Target, Multi-ubiquitin domain-containing protein: MSALPNVKPYDPGDKAPKPEKTVTIVINGQQKTVGKQEELTFEEVVTLSGEVPSPGSVGVQYSIQYTRGHGSKPAGTLVEGQSVKVKDGMEFDVTPTNRS

Starting nanobody, numbered sequentially along the chain: QVQLVESGGGLVQPGGSLRLSCAASGFSPSIKSRLYMGWFRQAPGQGLEAVAAIRISSGSTYYADSVKGRFTISRDNSKNTLYLQMNSLRAEDTAVYYCAAQSVIPGYVLINPLYWGQGTLVTVSS

This is the structural model for those sequences.
Amino acid sequence: MSALPNVKPYDPGDKAPKPEKTVTIVINGQQKTVGKQEELTFEEVVTLSGEVPSPGSVGVQYSIQYTRGHGSKPAGTLVEGQSVKVKDGMEFDVTPTNRS
Amino acid sequence: QVQLVESGGGLVQPGGSLRLSCAASGFSPSIKSRLYMGWFRQAPGQGLEAVAAIRISSGSTYYADSVKGRFTISRDNSKNTLYLQMNSLRAEDTAVYYCAAQSVIPGYVLINPLYWGQGTLVTVSS
């Protein structure tokens, strides 16, 4: 029940840019399509995971582990302020911390 | 540490105006270039409704149909502050208003704000 109820996409005059080439990554066991040459920040991985806090909540923190990344760093931890280059089949585990 | 702090809520008569502010801090420079900020509201006993959003880098704006023409979202990047100018207020605009932020993700419309303020109450009543 952590998903935001009835949040609908805006119908804007401007839309988010669509990537021309894509890869498929896995976040918490669910496939997501993102741009092939994109870096994803810590914050973007959390947003895609849907593990976001409820309105009015503060102080929620997250742990992100990834595997199947690029050859020089195929696995690791992604922390706030960092980003990681995506690769087809890359896997992320996103876990909220300080649950209350 | 990211913080969002709303202010400017209060009691106002129908047809009146209010300006909400949201002071933002703690965002890294790289995330700020890829950031949407926006306002959500929750009326008593109702679900959460997206009201307006702005892409911080471009200034592109988005509005719910229920507020188009009456509300204006804006930002002052030098002060890291988001505003919502609310005009022609109606009783149905009564709600707690939350400032929120989310990174822009190519190919995705604003879906899951990661950062939230504590909310500011707007009451529109005679």

All structures and outcomes here were computed, and none was measured in an experiment.

The first candidate, P106Y in CDR3, was predicted to bind worse than the starting design. The proline had rested against the target's loop residue P19, while the tyrosine variant could not be placed reliably. The compact, rigid ring may have suited this loop-to-loop contact.

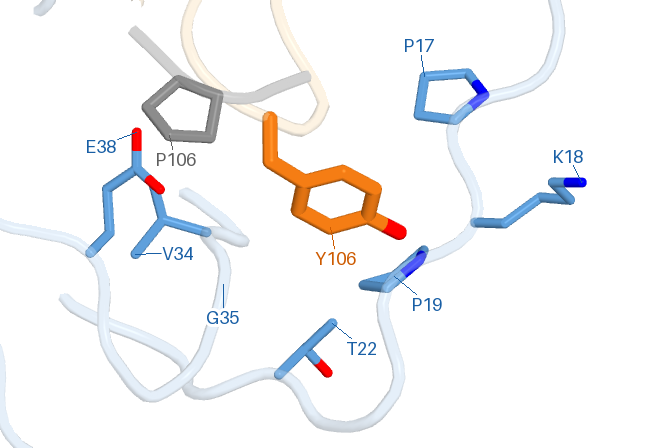
P106Y near target P17, P19 and E38, with the old side chain gray, the new one orange and target residues blue. These views use one predicted model apiece and draw its polar contacts as dashes; the description keeps to bonds found in a majority of the models.

Pairing I31H in CDR1 with N112S in CDR3 left predicted binding about the same, and neither change was kept. Histidine still touched target E43. Serine retained contact with target V52 but lost asparagine's hydrogen bond to the T47 backbone. New contacts from binder Y36 to target Y10 and D14 may have compensated.

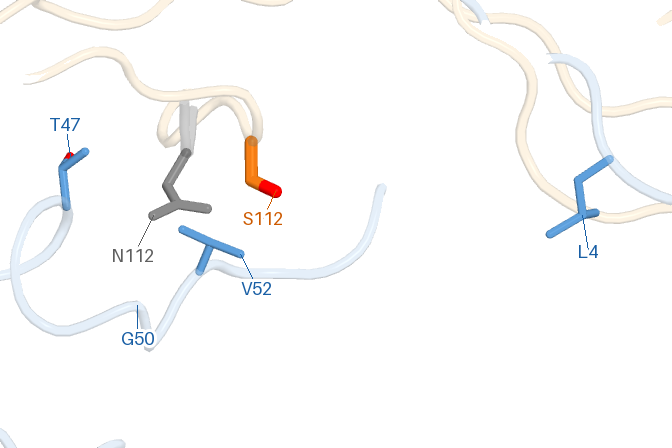
N112S beside target T47, G50 and V52.

Y115F in CDR3 weakened the modelled interaction. Tyrosine had both touched and hydrogen-bonded to E43 on the target's helix. Phenylalanine keeps the ring without the hydroxyl, suggesting that this bond mattered, although the variant gave no dependable structure.

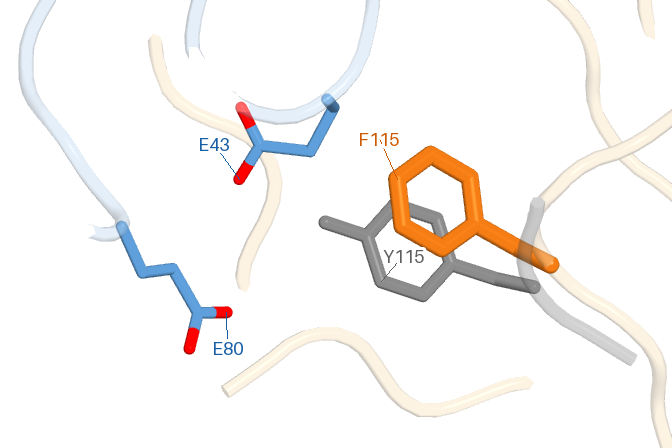
Y115F with target E43 and E80.

The CDR3 changes Y108M and L110I were together predicted to impair binding. Y108 had lain against target T33 and L48, hydrogen-bonding to the T33 backbone, and L110 had touched target Y10. The new arrangement was uncertain, and neither change could be singled out.

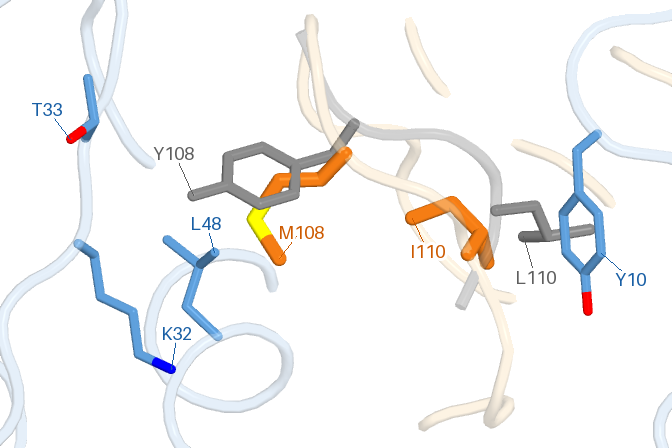
Y108M and L110I among target Y10, T33 and L48.

Combining S103K with P106Y, both in CDR3, also gave a weaker modelled interaction. Serine had touched target E44, where a lysine might pair with the acid, but no reliable pose emerged to show this. P106Y had already been unfavorable alone, so the lysine's own effect remained unclear.

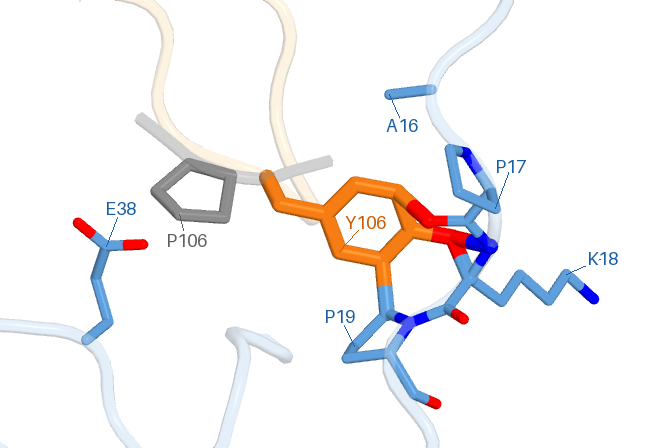
P106Y near target A16, P19 and E38.

L114Y in CDR3 was predicted to improve binding and became the running best. Like leucine, tyrosine sat against target E43, V46 and Y62, and its broader ring plausibly covered this partly polar patch more fully. Binder V109 and I111 also gained contacts with target P12 and T47, respectively.

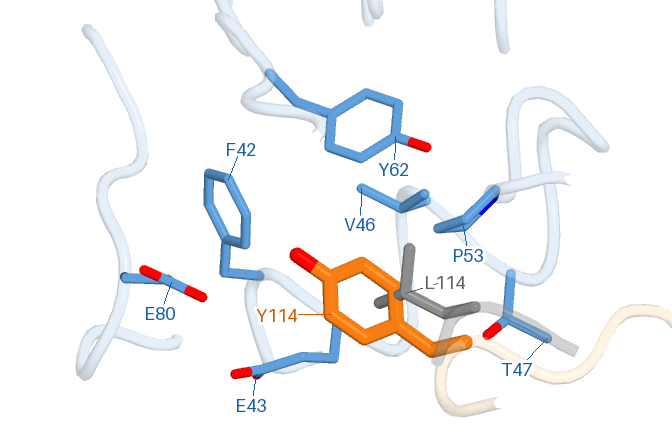
L114Y among target E43, V46 and Y62.

On that background, the neighboring change P113W made the modelled interaction far weaker. Proline had only grazed target V52 and P53, so lost contacts hardly explained the result, and the variant had no trustworthy pose. Proline may have shaped CDR3, or tryptophan may have been too bulky.

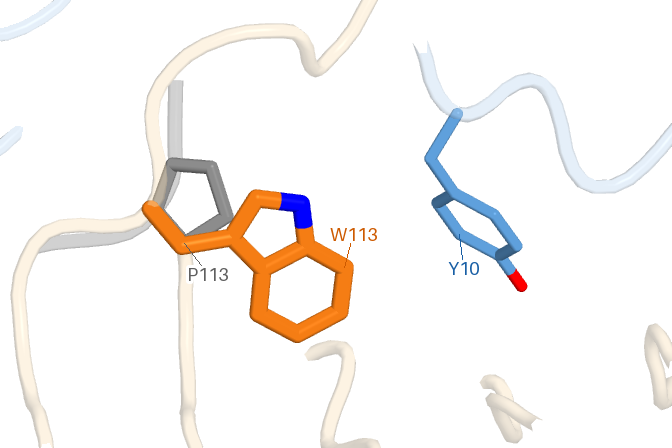
P113W with target Y10.

The candidate carrying S103Y and I111F in CDR3 was predicted to bind about as well as the running best and was set aside. In a shifted pose, Y103 reached target E43 as well as E44. Residue 111 left target T47 for V7 and P9, forming a backbone hydrogen bond with V7. Losses elsewhere, including binder Y108's bond to target T33, may have offset these gains.

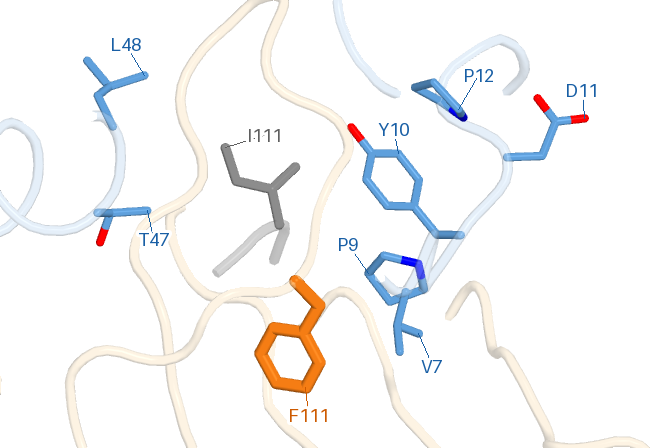
I111F with target V7, P9 and T47.

N112D in CDR3 was predicted to impair binding severely. Asparagine had hydrogen-bonded with target T47 and nestled against G50 and V52. The variant's placement was unresolved, but aspartate's side chain cannot donate a hydrogen bond, and its charge probably suited this largely nonpolar spot poorly.

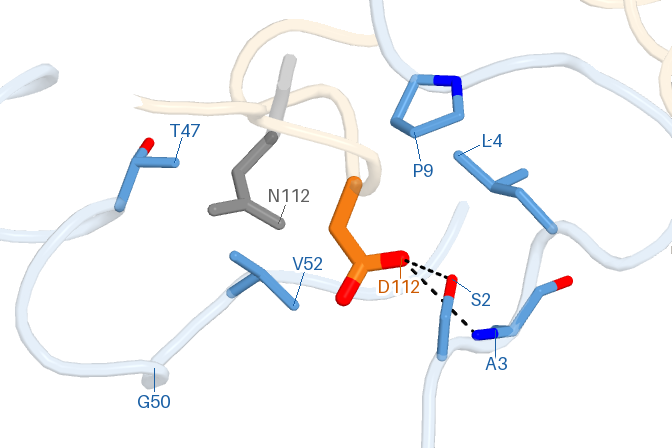
N112D near target T47, G50 and V52.

With P106N, the modelled interaction got weaker. Proline had contacted target P19 and E38, whereas asparagine only brushed T33 and V34 in a shifted pose. Binder Y108 also lost its bond to target T33. As with tyrosine, the result suggested that proline helped hold CDR3 in place.

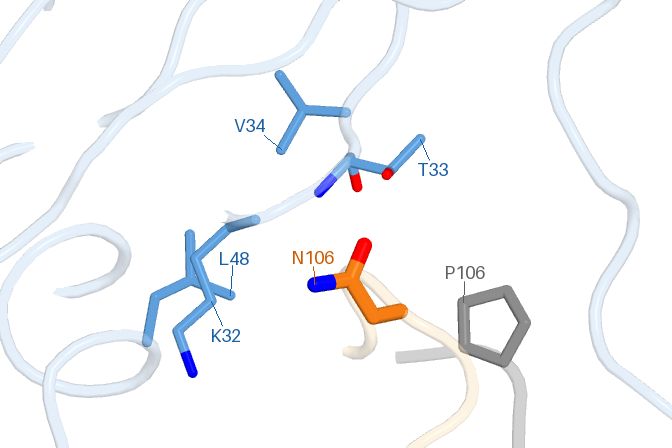
P106N near target T33 and V34, with the old binder laid onto the new pose.

N112L together with the reversion Y114L was predicted to bind far worse, and no convincing pose was found. The pair removed the amide that bonded to the target's T47 backbone and the ring that lay against its E43, V46 and Y62. Leucine was already the less favored residue at 114, so N112L could not take all the blame.

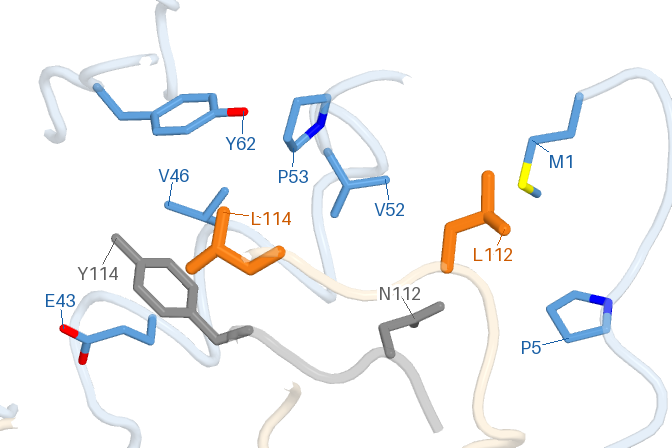
Y114L and N112L among target E43, V46, V52 and Y62.

S103V with G107P in CDR3 weakened the modelled interaction. Serine had touched target E44, and glycine had shared a backbone hydrogen bond with target P17. Proline restricts the backbone and lacks an amide hydrogen, which may have disrupted that pairing, but the pose was uncertain and valine may also have contributed.

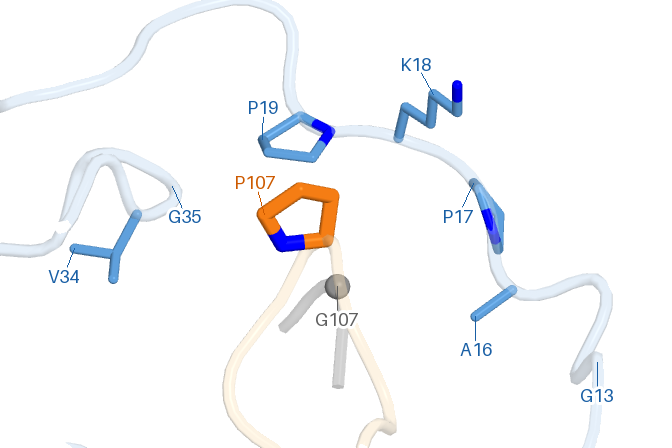
G107P beside target A16, P17 and P19.

S103R alone was predicted to bind worse. Arginine kept serine's contact with target E44 and added a salt bridge to it, yet binder Q102 lost its contact with target T47, and binder N112 its hydrogen bond to that residue's backbone. The charge pair apparently did not repay the disturbance nearby.

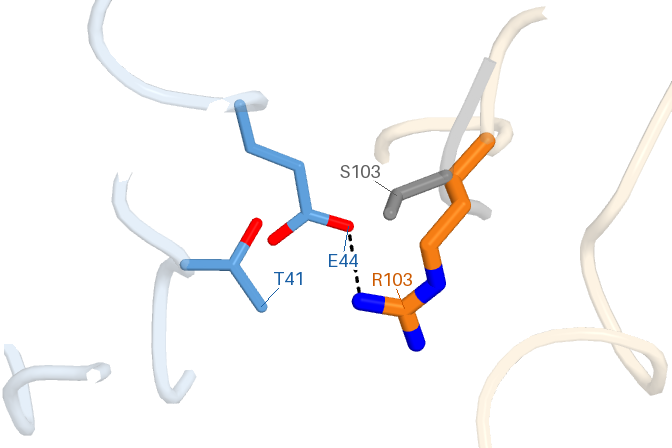
S103R with target T41 and E44.

The CDR1 changes S30L and Y36R strengthened the modelled interaction and joined L114Y in the running best. Neither original residue had touched the target consistently. In a shifted pose, leucine lay against the target's strand residues E39 and T41, while arginine met its P12 and formed a salt bridge with D14. Binder R34 and L48 also gained hydrogen bonds to the target backbone. Either change, or both, could have supplied the benefit.

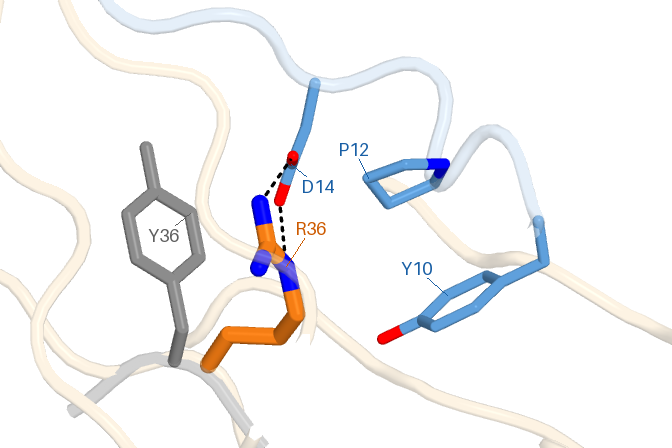
Y36R near target Y10, P12 and D14.

Y114R in CDR3 was predicted to bind far worse than this new running best. Tyrosine had covered target E43, V46 and P53, and the arginine variant could not be positioned with confidence. Despite the nearby acid, a flexible, charged side chain seemed a poor substitute for a ring against valine and proline.

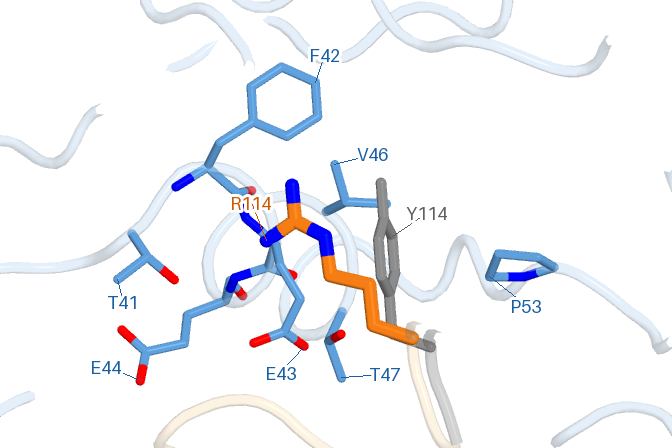
Y114R near target E43, V46 and P53, with the variant laid onto the earlier design's pose.

I31F in CDR1 with Y108P in CDR3 was predicted to improve binding, and both were carried forward. Residue 31 moved from target T41 to E43. Proline kept the contact with target L48 but gave up T33 and its hydrogen bond. Target D14 lost its salt bridge with binder R36 and gained a hydrogen bond from binder S58. A larger aromatic surface or a stiffer CDR3 might explain the gain, but neither change was tested alone.

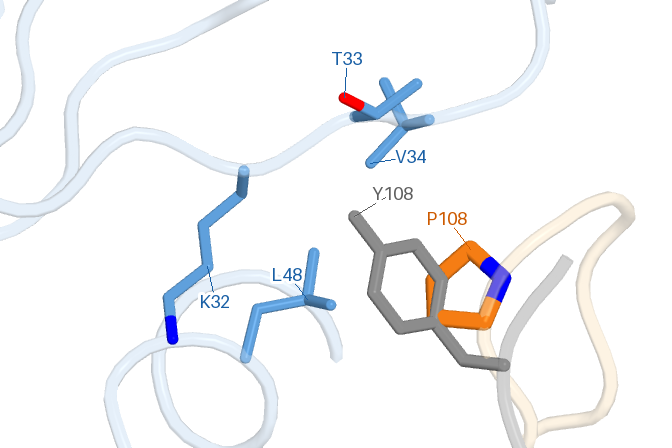
Y108P beside target T33 and L48.

Y114M with Y115R in CDR3 made the modelled interaction much weaker. Methionine touched target E43, E44 and T47, abandoning V46, P53 and Y62. Arginine formed a salt bridge with target E80 in place of tyrosine's hydrogen bonds to both E43 and E80. One charge pair apparently could not make up for two well-seated rings.

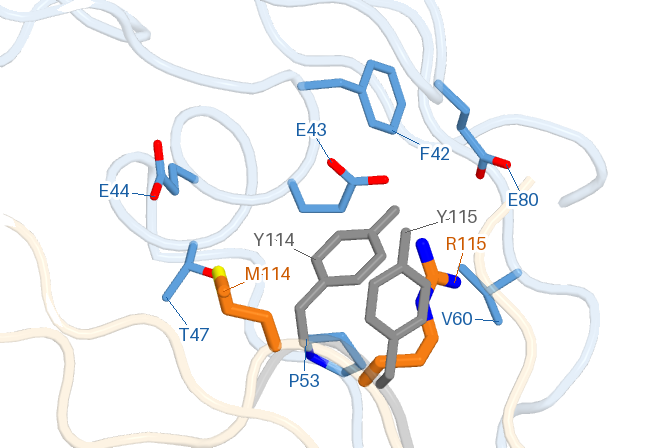
Y114M and Y115R among target E43, T47, P53 and E80.

The CDR3 pair I111F and Y115N was predicted to impair binding greatly, leaving no credible pose. Isoleucine had contacted target V7 and Y10, and tyrosine had bonded to target E43 and E80. I111F had been tolerated in an earlier pair, which cast suspicion on the shorter asparagine without isolating it.

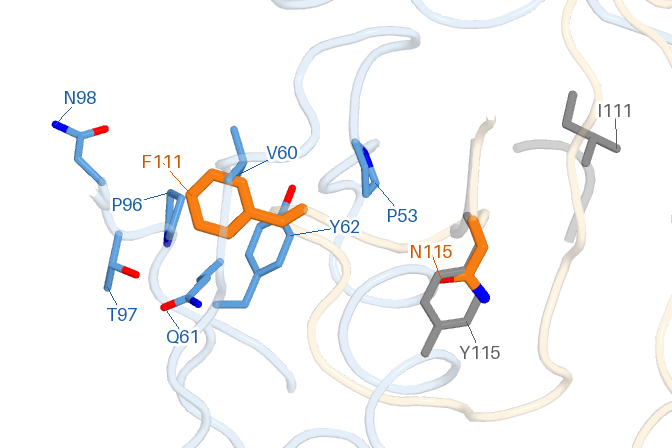
I111F and Y115N with target P53, V60 and Y62, the variant laid onto the earlier design's pose.

The best design overall carried S30L, I31F, Y36R, Y108P and L114Y. It was predicted to bind far better than the start, with moderate confidence in its modelled interface.

Final sequence: QVQLVESGGGLVQPGGSLRLSCAASGFSPLFKSRLRMGWFRQAPGQGLEAVAAIRISSGSTYYADSVKGRFTISRDNSKNTLYLQMNSLRAEDTAVYYCAAQSVIPGPVLINPYYWGQGTLVTVSS

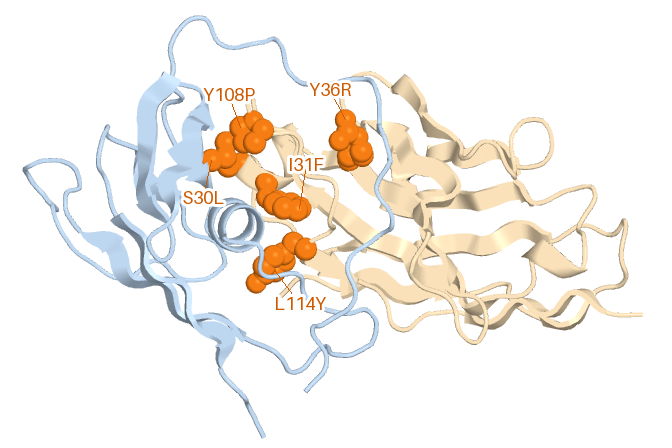
The final complex, with the target pale blue, the binder pale orange and side chains that differ from the start as orange spheres.

The predictions favored a binder with two tyrosines in CDR3: Y114 against target E43, V46, P53 and Y62, and Y115 hydrogen-bonding to target E43 and E80. They also favored keeping a neutral, polar residue at binder position 112 and prolines at 106 and 113. Hydrophobic L30 with R36, and aromatic F31 with P108, were supported only as pairs. The binder's framework residues F40, L48 and W116 covered the target's loops around V7, Y10 and P55, although they were never varied.

The predictions argued against aspartate at 112, arginine at 114, tryptophan at 113 and removing the hydroxyl at 115. Salt bridges to the target's acids were not enough by themselves, since candidates that gained one to E44 or E80 while losing existing packing and hydrogen bonds were predicted to bind worse.